The target is a universal stress protein from Actinokineospora, or possibly one domain of it. Its site spans helices and neighbouring strands, mixing hydrophobic and charged side chains. All structures and binding effects here are model predictions, and experiments might disagree.

Target sequence: MKDGLAVIVVGVDGSQASLNAFAWSAGMARRENARLVLVYVEPLANPAYWTGVGVAGAREAAVAYVDELHLDGTRYLDPIGVPWEVVHISGDPARGIEAAAEQVGADCIVVGRSRHGRVTRNLISDAARPVVVVP

Starting antibody Fv: VH: EVQLVQSGAEVKKPGESLKISCKGSGYIFRYRNIGWVRQMPGKGLEWMGIIEIKNSKTRYSPSFQGQVTISADKSISTAYLQWSSLKASDTAMYYCARAQSIEYIFDFWGQGTLVTVSS VL: DIVMTQSPDSLAVSLGERATINCKSSQSYLNSNNIKNNVAWYQQKPGQPPKLLIYWASLRASGVPDRFSGSGSGTDFTLTISSLQAEDVAVYYCQQSNRDTVTFGQGTKVEIK

Numbering is sequential along each chain. Binder residues are marked HC (heavy chain) or LC (light chain), and unmarked residues are the target's. Initially, HC CDR-H1 lay against the helix carrying D67, H70 and L71, while LC CDR-L2 covered strand residues V87 and I89 and the helix around A99. Each mutant was compared with the working design, the best so far.

## Mutant 1: LC L59F

Predicted affinity rose with LC L59F, which became the working design. In CDR-L2, leucine had only grazed A99, whereas phenylalanine packed against R95, G96 and A99. The larger ring probably reached the flat surface offered by glycine and alanine. Elsewhere, HC R32 gained a salt bridge to D67, while HC Y31 lost W84 and LC S62 lost its backbone hydrogen bond to S90.

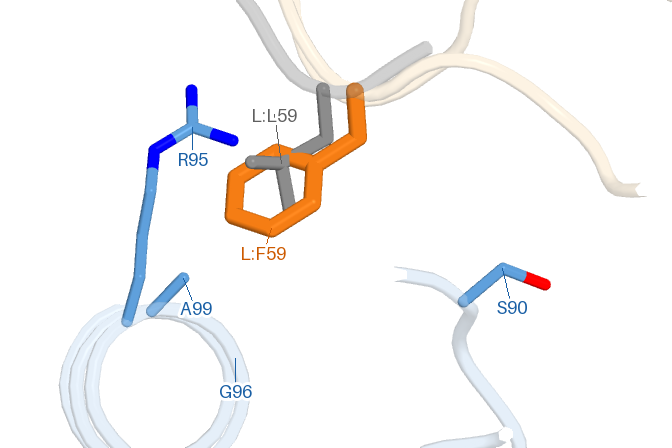
LC L59F beside target R95, G96 and A99, with the old side chain gray, the new one orange and target residues blue. These views use one predicted model apiece and draw its polar contacts as dashes; the text counts only contacts that most of the models share.

## Mutant 2: HC R32S

HC R32S left predicted affinity about level and was not kept. This CDR-H1 arginine's salt bridge to D67 disappeared, and serine made no lasting contact. Meanwhile LC Q43, LC L53 and LC V64 gained packing on W50. The bridge was apparently dispensable, or its loss was offset.

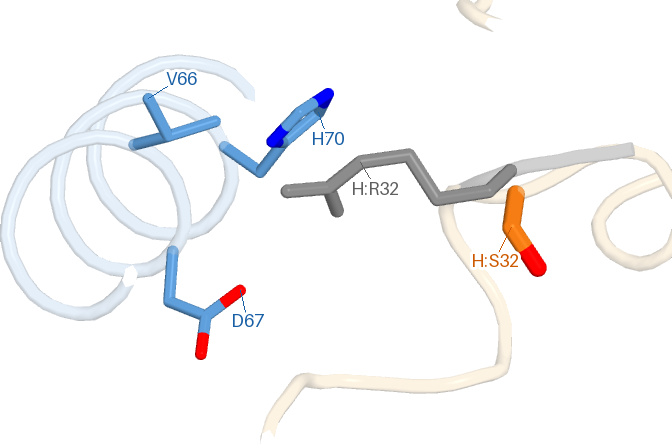
HC R32S with target V66, D67 and H70.

## Mutant 3: LC F59P

LC F59P was predicted to bind far more weakly and was dropped. The ring had covered R95, G96 and A99, and with proline no reliable binding pose emerged. Proline has little reach and restricts the backbone, so it may have distorted CDR-L2 too.

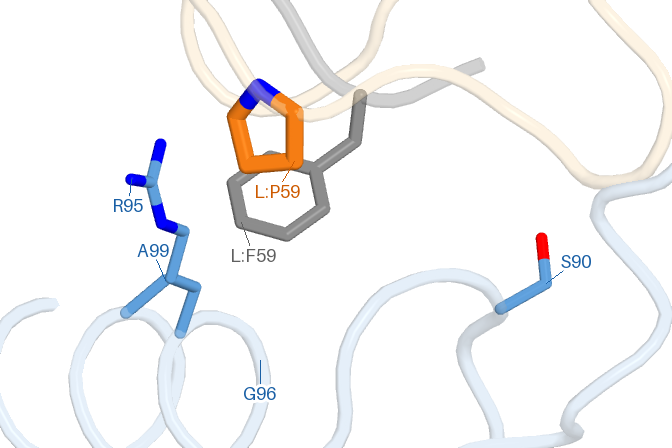
LC F59P with target R95, G96 and A99.

## Mutant 4: HC K54Y

HC K54Y came out behind in the prediction, so lysine stayed. It had brushed W84 from CDR-H2, while tyrosine found no consistent partner. That small contact hardly explains the decline, though positive charge may suit this area, near acidic D78.

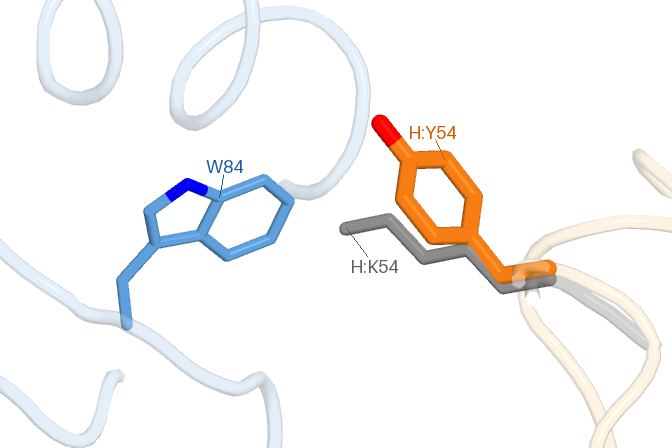
HC K54Y near target W84.

## Mutant 5: HC I28T + LC S58D

Predicted affinity fell sharply with HC I28T + LC S58D, and both were discarded. HC I28 in CDR-H1 had packed on D67 and L71 and hydrogen-bonded to D67 through its backbone, while LC S58 in CDR-L2 had hydrogen-bonded to R95. The mutant could not be placed with confidence. Threonine's smaller hydrophobic surface may have mattered, but neither mutation was tested alone.

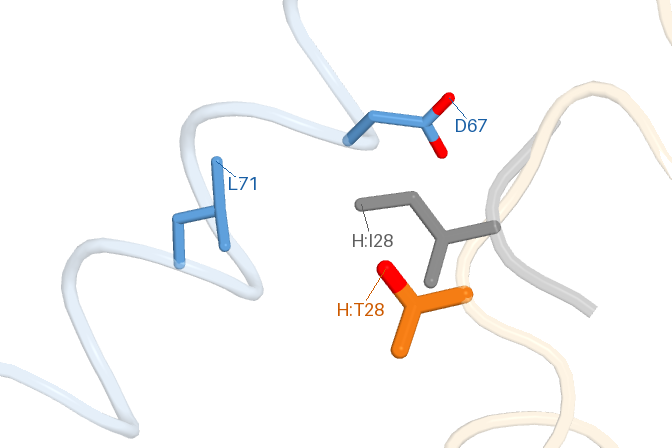
HC I28T with target D67 and L71.

## Mutant 6: HC Y31F + HC Y104W

HC Y31F + HC Y104W was predicted to bind more tightly and became the working design. Removing the hydroxyl at HC 31 cost a hydrogen bond to T74, but the ring kept H70 and added L71, plausibly a better hydrophobic fit. HC 104 in CDR-H3 had no stable target contact before or after. It could have acted indirectly, so the credit remained with the pair.

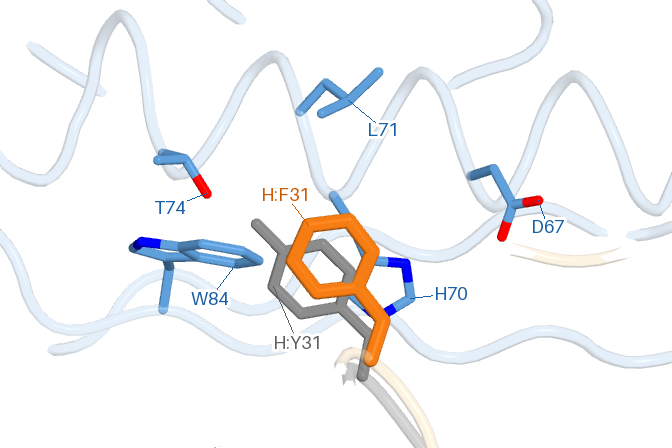
HC Y31F with target H70, L71 and T74.

## Mutant 7: HC I102F + LC N33D

The prediction hardly moved for HC I102F + LC N33D, and neither was retained. In CDR-H3, phenylalanine packed on E85 and V87 as isoleucine had, suggesting that either hydrophobic shape fitted. In CDR-L1, asparagine's packing on G105 gave way to aspartate's faint contact with V104.

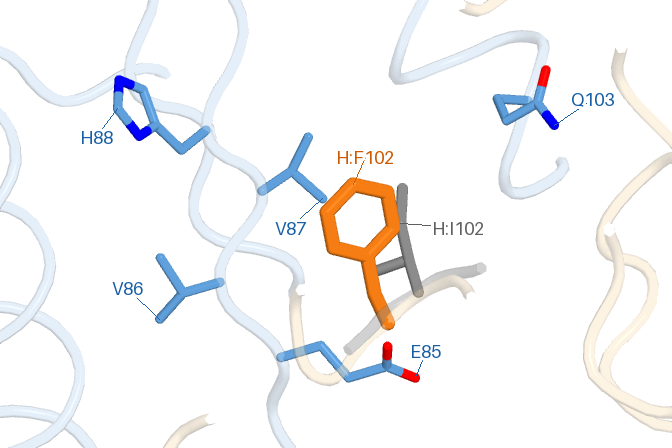
HC I102F with target E85, V86 and V87.

## Mutant 8: HC F31Y + HC I102T

HC F31Y + HC I102T finished far behind in the prediction and was set aside. The original side chains had packed on H70 and L71, and on E85 and V87, respectively. Their more polar replacements gave no dependable pose. Since earlier designs tolerated HC Y31, suspicion fell on threonine, although it was not isolated.

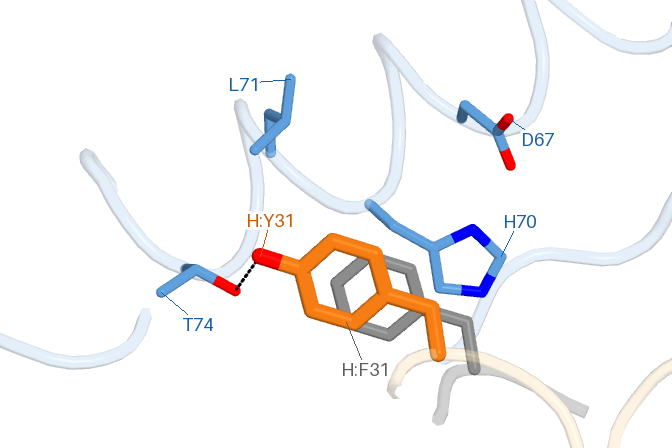
HC F31Y with target H70, L71 and T74.

## Mutant 9: LC N37H

Predicted binding was essentially unchanged by LC N37H, so the working design stood. Neither side chain at this CDR-L1 position engaged the target consistently, which likely explains the indifference.

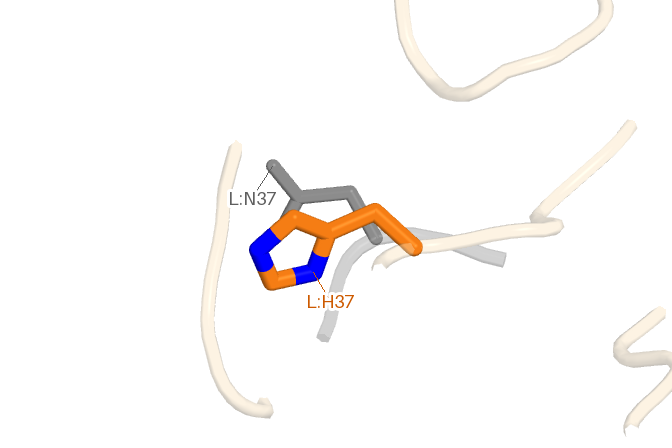
LC N37H, with no target residue near enough to draw.

## Mutant 10: HC F31N + LC I35L

HC F31N + LC I35L was expected to hurt binding badly and went no further. HC F31 had rested on H70 and L71, and LC I35 in CDR-L1 on E102 and Q103. The mutant's position was uncertain. Replacing a ring with a small polar amide seems the likelier cause, though leucine's different branching could have contributed.

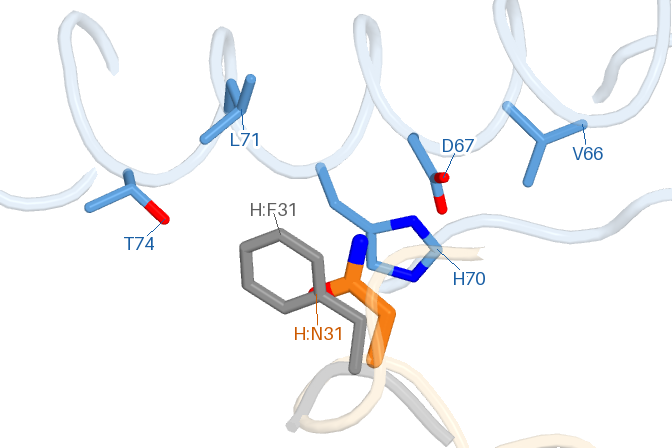
HC F31N, laid onto the earlier design's pose, with target H70, L71 and T74.

## Mutant 11: HC R32S + HC E103G

HC R32S + HC E103G came out ahead in the prediction and was carried forward. The salt bridge from HC R32 to D67 vanished, as did the hydrogen bond from HC E103 in CDR-H3 to target Q103, and neither replacement made lasting contact. HC Q100 also lost H88, and HC I102 lost E85.

These losses do not explain the gain. HC R32S alone had been neutral in an earlier background, which points tentatively to glycine. It may have relaxed the loop or removed unfavorable charge near an acidic surface.

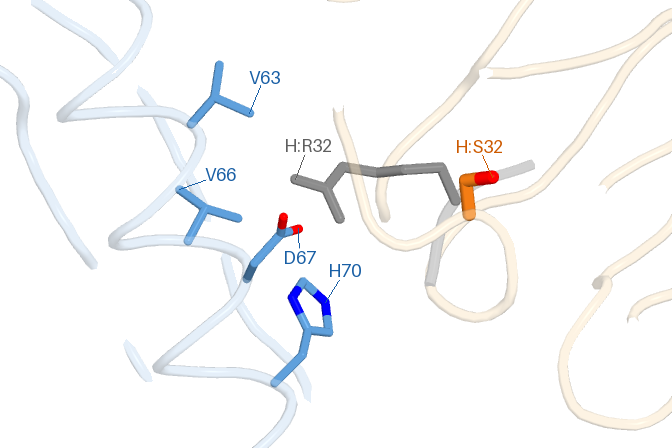
HC R32S with target V66, D67 and H70.

## Mutant 12: LC W56T + LC A61N

Predicted affinity fell steeply with LC W56T + LC A61N, and both CDR-L2 mutations were rejected. Tryptophan had spanned V87, I89, A99, A100 and Q103, while LC A61 had no regular partner. No convincing pose remained, probably because threonine could not cover that broad patch, though asparagine's effect was not separated.

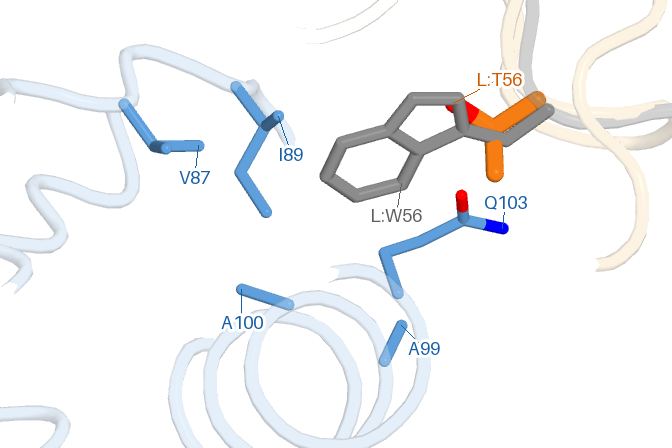
LC W56T, laid onto the earlier design's pose, with target V87, I89, A99, A100 and Q103.

## Mutant 13: HC S101R

HC S101R was predicted to bind more weakly and was not adopted. The CDR-H3 serine had lightly touched V86 and V87. Arginine held no contact, although HC I102 regained packing on E85 and V87. A long, charged side chain may fit poorly beside these valines.

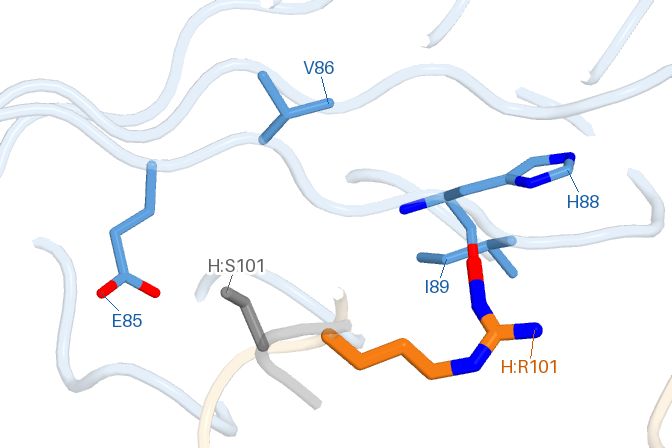
HC S101R with target E85, V86, H88 and I89.

## Mutant 14: HC R30L + LC S62G

HC R30L + LC S62G lowered predicted affinity and was left out. HC R30 in CDR-H1 had skimmed L71, and LC S62 in CDR-L2 had skimmed R59 and S90. Both positions lost contact, and LC R99 came close to R35. Repulsion between those arginines may have contributed, but neither mutation could be singled out.

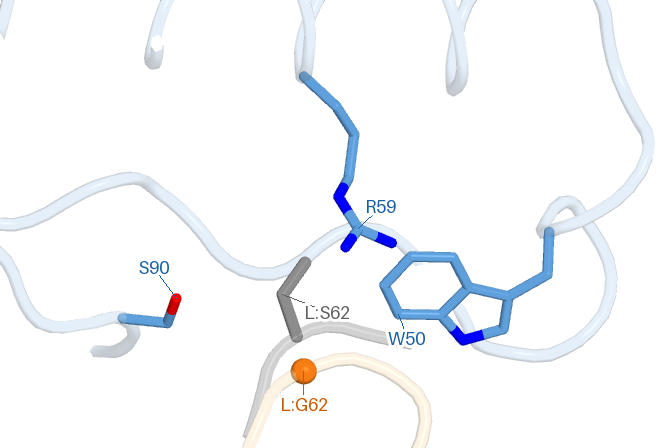
LC S62G with target W50, R59 and S90.

## What the target wants from a binder

Mutant 11 was best overall, combining LC L59F with HC Y31F + R32S + E103G + Y104W. It was predicted to bind far more tightly than the start, with a confidently modelled interface.

Final design: VH: EVQLVQSGAEVKKPGESLKISCKGSGYIFRFSNIGWVRQMPGKGLEWMGIIEIKNSKTRYSPSFQGQVTISADKSISTAYLQWSSLKASDTAMYYCARAQSIGWIFDFWGQGTLVTVSS VL: DIVMTQSPDSLAVSLGERATINCKSSQSYLNSNNIKNNVAWYQQKPGQPPKLLIYWASFRASGVPDRFSGSGSGTDFTLTISSLQAEDVAVYYCQQSNRDTVTFGQGTKVEIK

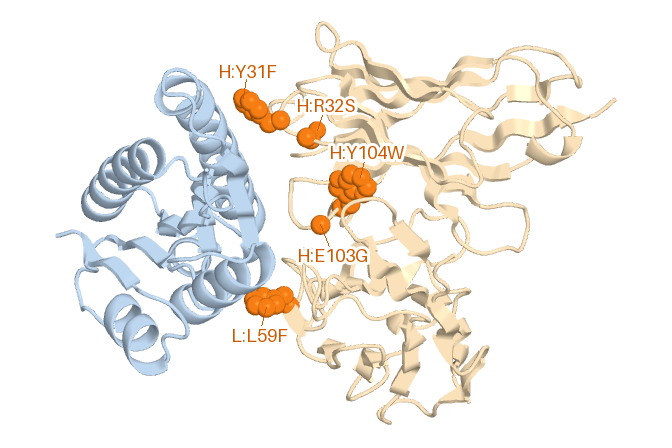
The whole final complex, with the target pale blue, the binder pale orange and side chains differing from the start as orange spheres.

The predictions favor aromatic coverage where strand meets helix: LC W56 across V87, I89, A99, A100 and Q103, and LC F59 on R95 and A99. Alongside, framework LC Y55 packed on I89 and hydrogen-bonded to the S90 backbone, while LC I35 met Q103.

On the other helix, they favor hydrophobic side chains: HC F31 on H70 and L71, HC I28 on D67 and L71, and framework HC V2 on V63. Lysine suited HC 54, forming a salt bridge to D78 in the final model, whereas the bridge from HC 32 to D67 was expendable.

In CDR-H3, the predictions lean toward small residues at HC 101 and HC 103 and a hydrophobic one at HC 102. They argue against proline at LC 59, arginine at HC 101 and tyrosine at HC 54. Small polar replacements at HC 28, HC 31, HC 102 and LC 56 also look best avoided, though that evidence came only from paired mutations.